Student: The target is a DUF1330 domain-containing protein from Emcibacter.

Target sequence: MYVFPTDKQIEEFTARDPDLPMLMVNLVRFRENAFYPDGSRFTPCSGQTAFEERYAGPASQIAEAMGARLVIGEAVRQIFVGPEDEKWHRFYLLYYPETRIFLDLLVMPEFLDLSVHRTAGSLDARMIICDGPDVPNGLIKDFRP

Starting minibinder: MSLSERLRELRRMFDDDDDDDEWKVPASRLLELIFSEVVIYDGLSDEDREIVREVAERFRRRR

A model of the two together, with the target as the first chain:
Amino acid sequence: MYVFPTDKQIEEFTARDPDLPMLMVNLVRFRENAFYPDGSRFTPCSGQTAFEERYAGPASQIAEAMGARLVIGEAVRQIFVGPEDEKWHRFYLLYYPETRIFLDLLVMPEFLDLSVHRTAGSLDARMIICDGPDVPNGLIKDFRP
Amino acid sequence: MSLSERLRELRRMFDDDDDDDEWKVPASRLLELIFSEVVIYDGLSDEDREIVREVAERFRRRR
């Protein structure tokens, strides 16, 4: 189960030019029940409610105000190729016109208070960095519908 | 190292006038902090909240 990057993954990320566009591919597997620290003031809820209603809804508004964009988000219906026990609930793409916006978002007071809900609702995750469409050498130039 | 000590270290990196264009070191420290602990801004002391606000402003201004 992977919800946070390793030190090595962090080190590789910081070698990136912060002015480059970035496309973040996200997969999330929800907990059945959200797991909050003891003594928290949050009403018990499902992992999906914690992630989607308490975190992702408000967090997307903050991210868009900073220039990030939710390109697309969908429920996952099937893992067609992969381990038979692999499970994901949500897929979404976030586009950052500049990589630095990702860090700007993560340190905002309002975002920090929402991120507890992401942690409470998430059983497993993937965050996969691709280059954005405006980076000449990183674009998927040959992609055709 | 405590959360408060890590926050003060991060702020100090921005107060150092040397190499103000270097994004890499403050970014690495921020990511290590954010992803090694569950940071809840509303649960921080007044002093630590002010440090977070200052660091957030300094990241935005380093463009």

Tutor: Every structure and outcome we discuss is a computational prediction, not a measurement.

Student: What happens in the first round, with A27L+F59Y+R60F?

Tutor: It scores below the starting design, which stays. In binder helix 2, Leu27 leans on target Thr14 and Leu103, which alanine hardly reached. In helix 3, Tyr59 hydrogen-bonds to target Asp104, and Phe60 lies against that aspartate as arginine did. But the binder shifts, and its Trp23, Lys24 and Val39 each lose a contact, which may outweigh the gains.

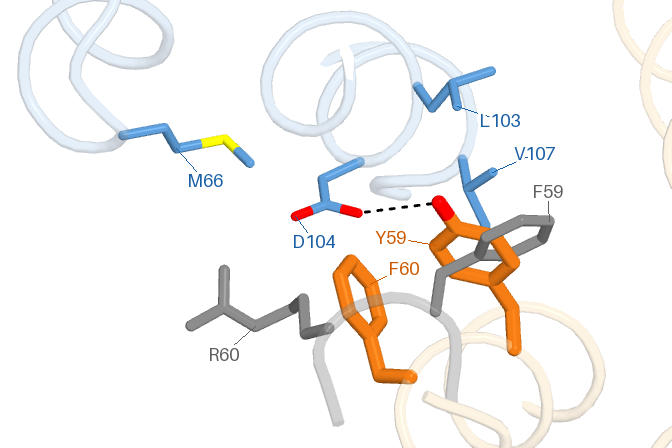
F59Y and R60F near target Leu103, Asp104 and Val107, with old side chains gray, new ones orange and target residues blue. Throughout, dashed lines are the polar contacts of just the one model drawn; only those that persist from model to model count as bonds in the text.

Student: How about W23F+D42E+F59Y?

Tutor: Predicted affinity is far lower, and no reliable pose emerges. Binder Trp23, in helix 2, covered target Phe13, Thr14, Pro18 and Leu103, a patch that a smaller ring may fill poorly. Glutamate at loop position 42 also keeps a negative charge that sat near target Asp113. Neither these nor Tyr59 can be blamed individually.

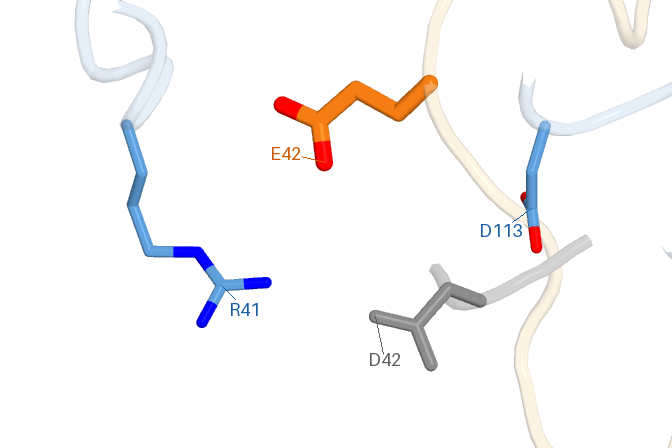
D42E near target Arg41 and Asp113, with the variant laid onto the earlier design's pose.

Student: And V39A+Y41I+F59Y?

Tutor: By the model, it is much less likely to bind, and its placement is uncertain. Binder Val39, in helix 2, rested on target Leu112, while Tyr41 in the loop lay on target Pro109 and hydrogen-bonded through its backbone to target Asp113. Trimming both could loosen this end of the interface, though that is only an inference.

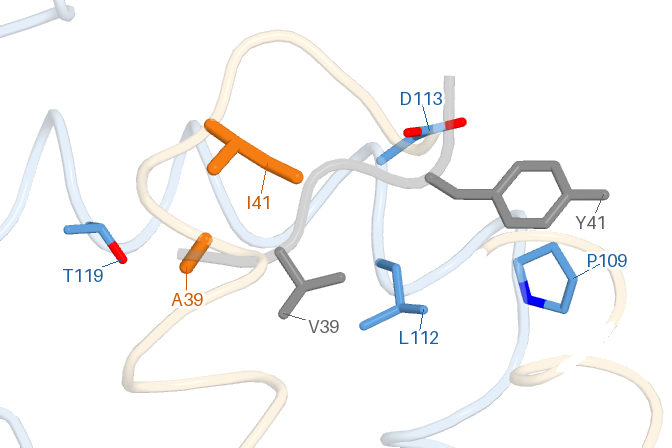
V39A and Y41I near target Pro109, Leu112 and Asp113, with the variant laid onto the earlier design's pose.

Student: What does E32N+F59M+R62L do?

Tutor: It scores about level with the start, so we keep the original. Binder Glu32, in helix 2, put a negative charge beside target Asp7; neutral asparagine instead nestles against target Asp7 and Ile10. In helix 3, Met59 reaches target Leu103, and Leu62 finds no lasting partner. The pose moves, and gains and losses elsewhere may cancel.

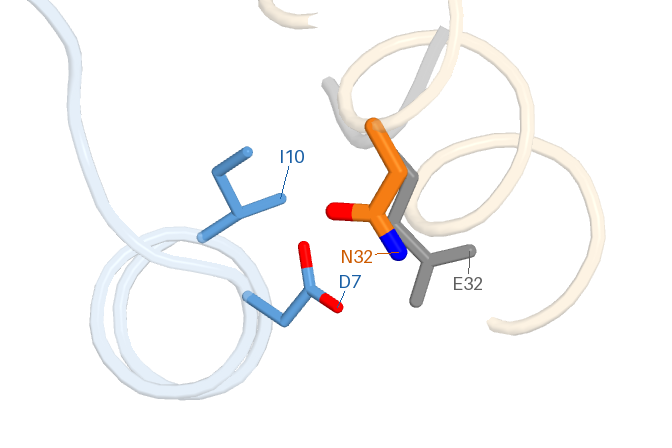
E32N beside target Asp7 and Ile10.

Student: Next is A27V+L30R+Y41F.

Tutor: That scores far below the start, with no dependable pose. Binder Leu30, in helix 2, sat against target Leu103 and Val107, a greasy surface that should suit charged arginine badly. Val27 adds bulk nearby and Phe41 lacks the loop tyrosine's hydroxyl, so the cause remains open.

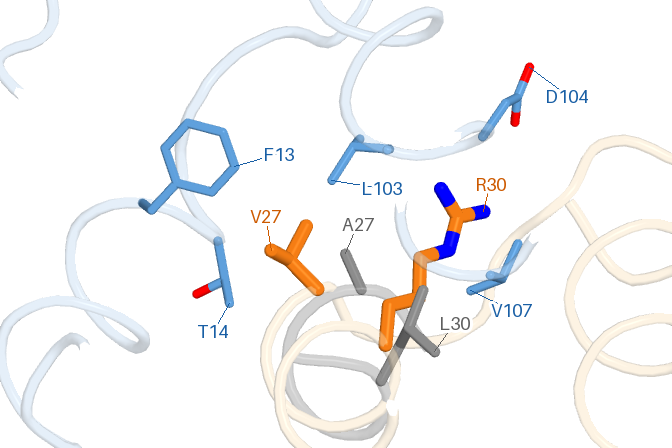
L30R and A27V near target Thr14, Leu103 and Val107.

Student: What about E32N+F35Q+Y41H?

Tutor: Predicted affinity falls sharply, and the model cannot settle on a complex. Binder Phe35, in helix 2, fitted against target Phe4, Pro5 and Leu106, all nonpolar, so polar glutamine is a plausible problem. Asn32 has already appeared in a design that held its ground, but His41 in the loop could contribute.

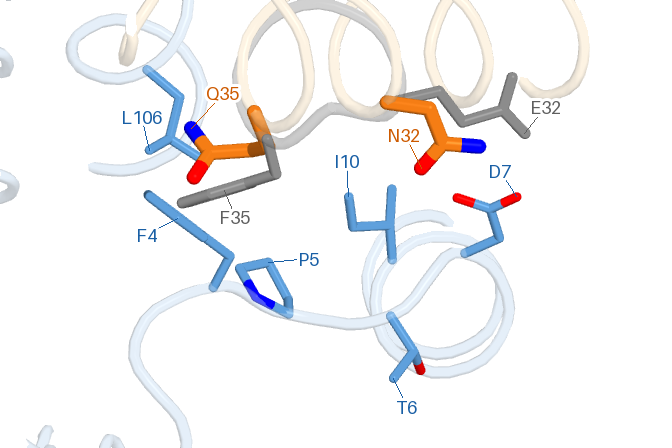
F35Q and E32N near target Phe4, Pro5, Asp7, Ile10 and Leu106.

Student: How does E32Q+V52Y+R60F fare?

Tutor: It scores far above the start and becomes the best design so far. Binder Gln32 removes the like charge beside target Asp7, hydrogen-bonds to that residue's backbone and to target Glu11, and touches target Ile10. In helix 3, where Val52 only grazed the surface, tyrosine spreads over target Val107, Pro109 and Leu112 and hydrogen-bonds to the Val107 backbone. Phe60 keeps arginine's contact with target Asp104 and adds target Val107 and Met108. A neutral amide suits an acidic patch and rings suit a nonpolar one, but the three mutations share the credit.

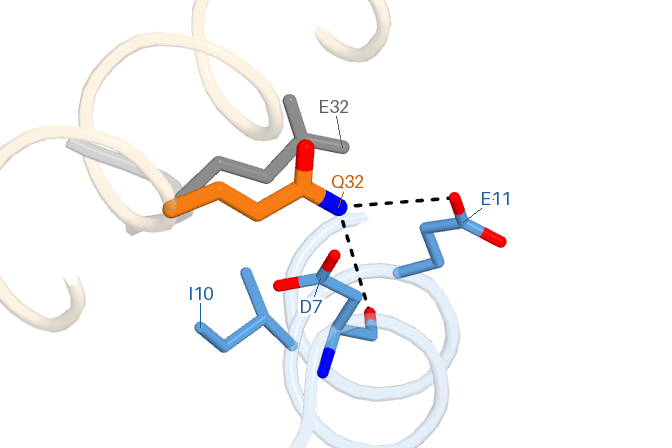
E32Q beside target Asp7, Ile10 and Glu11.

Student: Building on that, what about F59E+R62H+R63Q?

Tutor: Its predicted affinity is much lower than that of the best design so far. Binder Phe59 lay on target Leu103 and Val107; glutamate holds neither, perhaps because the site is greasy and borders acidic target Asp104. His62 stays unengaged, like the arginine before it. At the binder's tail, Gln63 touches target Arg100 without the earlier charge repulsion, yet that does not rescue the design.

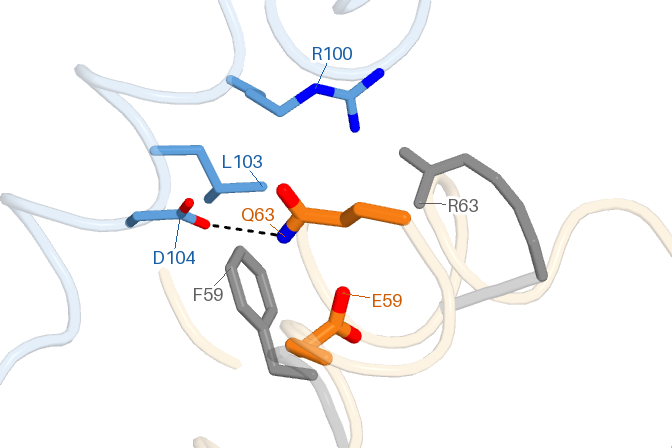
R63Q and F59E near target Arg100, Leu103 and Asp104, with the old binder laid onto the new pose.

Student: And Y41Q+E50R+F59Y?

Tutor: This one is more likely to bind, by the model, and takes over as the best design so far. Binder Tyr59 keeps phenylalanine's contacts with target Leu103 and Val107 and adds a hydrogen bond to target Asp104. Gln41 gives up the loop's hold on target Pro109 and Asp113, only brushing target Pro37 and Val116. Position 50, in helix 3, has no steady partner before or after. Tyr59 offers the clearest chemical gain, but it also appeared in three unsuccessful rounds, so its surroundings probably matter.

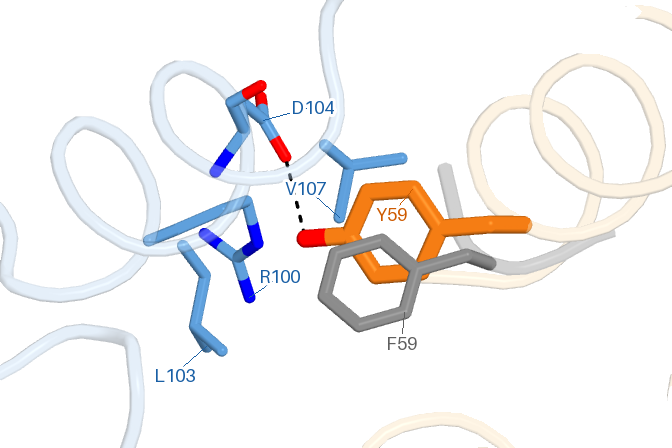
F59Y beside target Leu103, Asp104 and Val107.

Student: What comes of I34M+I40V+D42E?

Tutor: It scores well below the best design so far. There, binder Asp42 sits against target Pro37, Ser40 and Phe42, hydrogen-bonds to target Ser40 and the Arg41 backbone, and forms a salt bridge with that arginine. Glutamate, one carbon longer, loses all of this, suggesting that reach matters as well as charge. In helix 2, Met34 loosens isoleucine's contact with target Leu112, while Val40 keeps target Phe4 and gains a backbone hydrogen bond to target Thr119.

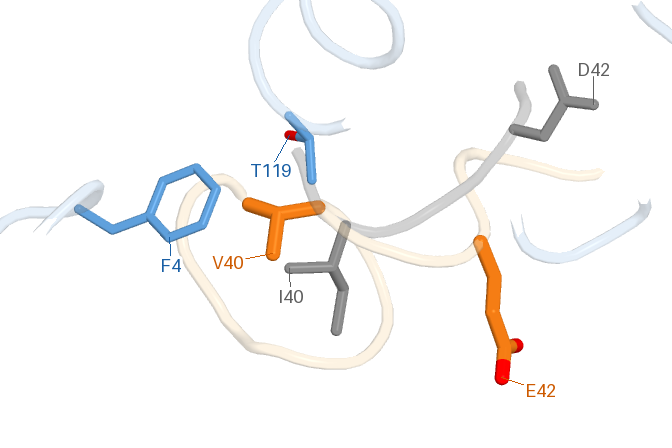
D42E and I40V, with target Phe4 and Thr119 drawn and the old binder laid onto the new pose.

Student: How about V38Y+V39L+Y59V?

Tutor: The model finds binding far less likely and offers no trustworthy pose. Binder Val39 was tucked against target Phe4 and Ser115, its backbone hydrogen-bonded to target Thr119. Enlarging it and Val38, which skimmed target Leu112, may crowd the end of helix 2. Val59 also lacks the ring and hydroxyl that engaged target Leu103, Asp104 and Val107.

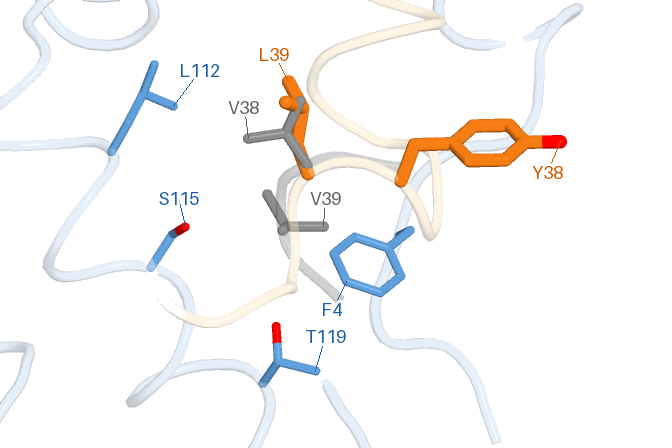
V39L and V38Y near target Phe4, Leu112, Ser115 and Thr119.

Student: What does Q41M+Y59K+R63W give?

Tutor: A much lower predicted affinity. Binder Met41 gains contacts with target Pro109, Leu112 and Asp113. Trp63 reaches target Pro18, Arg100 and Leu103, but sacrifices arginine's salt bridge to target Asp104. Lys59 keeps none of tyrosine's contacts, so Asp104 loses two polar partners, which the added nonpolar contact may not repay.

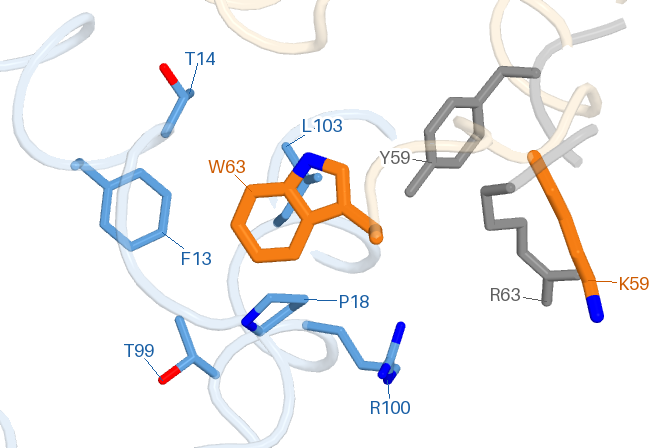
R63W and Y59K near target Pro18, Arg100 and Leu103, with the old binder laid onto the new pose.

Student: And D18E+V39A+R49A?

Tutor: That scores below the best design so far. Binder Arg49, in helix 3, formed a salt bridge with target Asp113, and losing it to alanine is a plausible cost. Ala39 still touches target Phe4 and hydrogen-bonds through its backbone to target Ser115 and Thr119. Binder loop position 18 has no regular contact with either side chain.

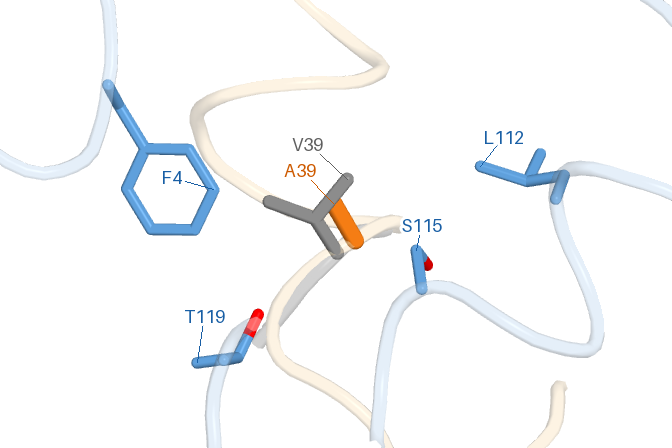
V39A near target Phe4, Ser115 and Thr119.

Student: What about S28A+Q32L+Y52W?

Tutor: Predicted affinity is lower. Binder Trp52 preserves tyrosine's hydrogen bond to the target Val107 backbone and still covers target Pro109 and Leu112. Leu32 stays against target Asp7 and Ile10 but cannot hydrogen-bond to target Glu11, and Ala28, also in helix 2, weakens serine's contact with target Thr14. Those polar side chains may suit this edge better, although contacts change elsewhere too.

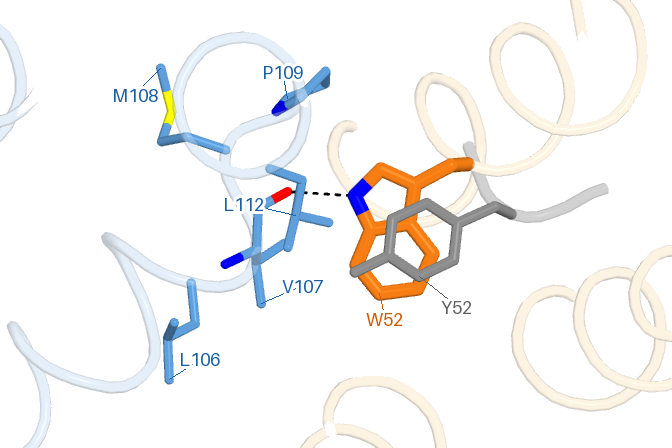
Y52W beside target Val107, Pro109 and Leu112.

Student: How does F35L+Q41N+F60I turn out?

Tutor: It scores far below the best design so far, without a convincing pose. Two binder rings disappear together: Phe35 from target Phe4, Pro5, Ile10 and Leu106, and Phe60 from target Asp104, Val107 and Met108. The replacements are nonpolar but smaller, and may cover those surfaces poorly. Asn41 shortens a side chain that had little contact.

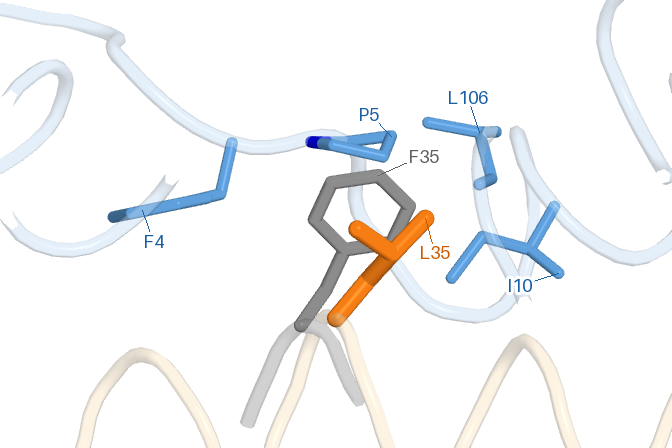
F35L near target Phe4, Pro5, Ile10 and Leu106.

Student: Next is R49H+A56E+F60Y.

Tutor: By the model, it is far less likely to bind. All three lie in binder helix 3. His49 loses the salt bridge to target Asp113. Glu56 puts a charge against nonpolar target Val107 and Pro109, where alanine simply rested on the proline. Tyr60 hydrogen-bonds to the target Asp104 backbone but lets go of target Val107 and Met108. Any of these could hurt, and binder Val39 loses its contacts as well.

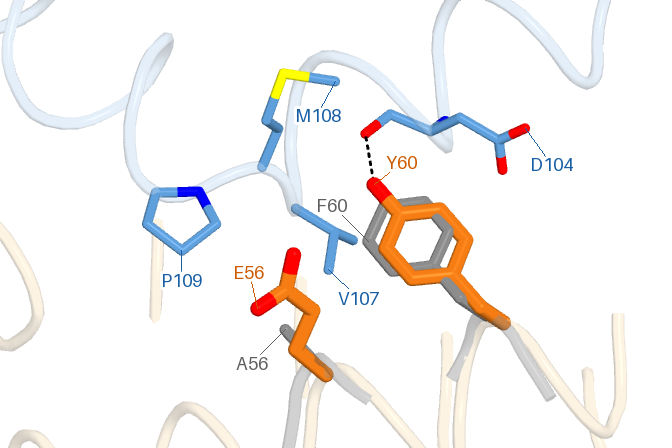
F60Y and A56E near target Asp104, Val107, Met108 and Pro109.

Student: What happens with F35M+Q41F+R63K?

Tutor: Predicted affinity drops steeply. Binder Met35 touches the same four target residues as phenylalanine, so its contacts do not explain the fall. Phe41 gains target Leu112, but nearby binder Val39 loses its hold. Lys63, despite its positive charge, keeps neither arginine's salt bridge to target Asp104 nor its contact with target Arg100.

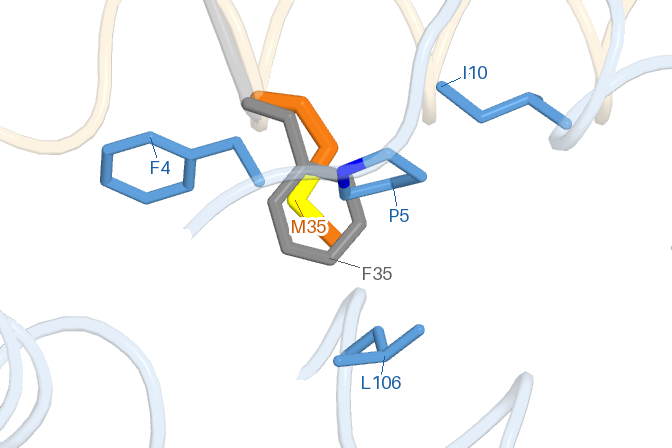
F35M beside target Phe4, Pro5, Ile10 and Leu106.

Student: And F35V+D42S+R49Q?

Tutor: It scores far below the best design so far, and no stable placement is predicted. Binder Val35 offers the target's nonpolar patch much less surface than a ring. Neutral Ser42 and Gln49 cannot form the salt bridges to target Arg41 and Asp113. Three likely anchors change at once, so their effects cannot be separated.

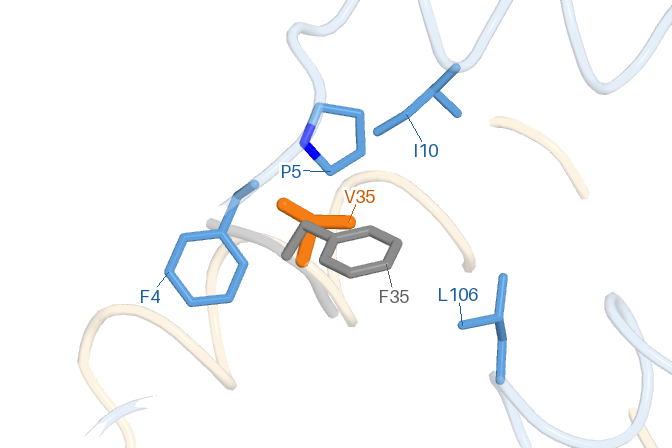
F35V near target Phe4, Pro5, Ile10 and Leu106.

Student: Which design is best overall?

Tutor: The one from round nine, carrying E32Q+Y41Q+E50R+V52Y+F59Y+R60F. It scores far above the start, and its interface is predicted with confidence.

Final sequence: MSLSERLRELRRMFDDDDDDDEWKVPASRLLQLIFSEVVIQDGLSDEDRRIYREVAERYFRRR

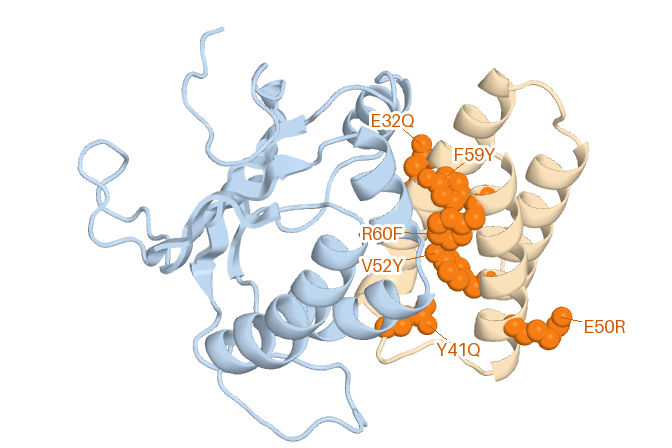
The final complex, with the target pale blue, the binder pale orange and side chains that differ from the start as orange spheres.

Student: So what does this target want from a binder?

Tutor: The predictions favor nonpolar coverage from two helices, edged with well-matched polar groups. In binder helix 2, that means Trp23, Leu30, Leu31 and Ile34 along the target's nonpolar face, Phe35 against target Phe4, Pro5, Ile10 and Leu106, and compact Val39 by target Phe4. In helix 3, they favor rings at 52, 59 and 60 around target Val107, with tyrosines supplying hydrogen bonds at 52 and 59, and small Ala56 against target Pro109.

At the edges, they favor neutral Gln32 beside target Asp7 and Glu11, and three salt bridges: binder Asp42 to target Arg41, binder Arg49 to target Asp113, and binder Arg63 to target Asp104.

They argue against charges at binder positions 30, 56 and 59, replacing Phe35, and assuming that glutamate can stand in for Asp42 or lysine for Arg63. Because the mutations always come in threes, each single-position preference remains an inference.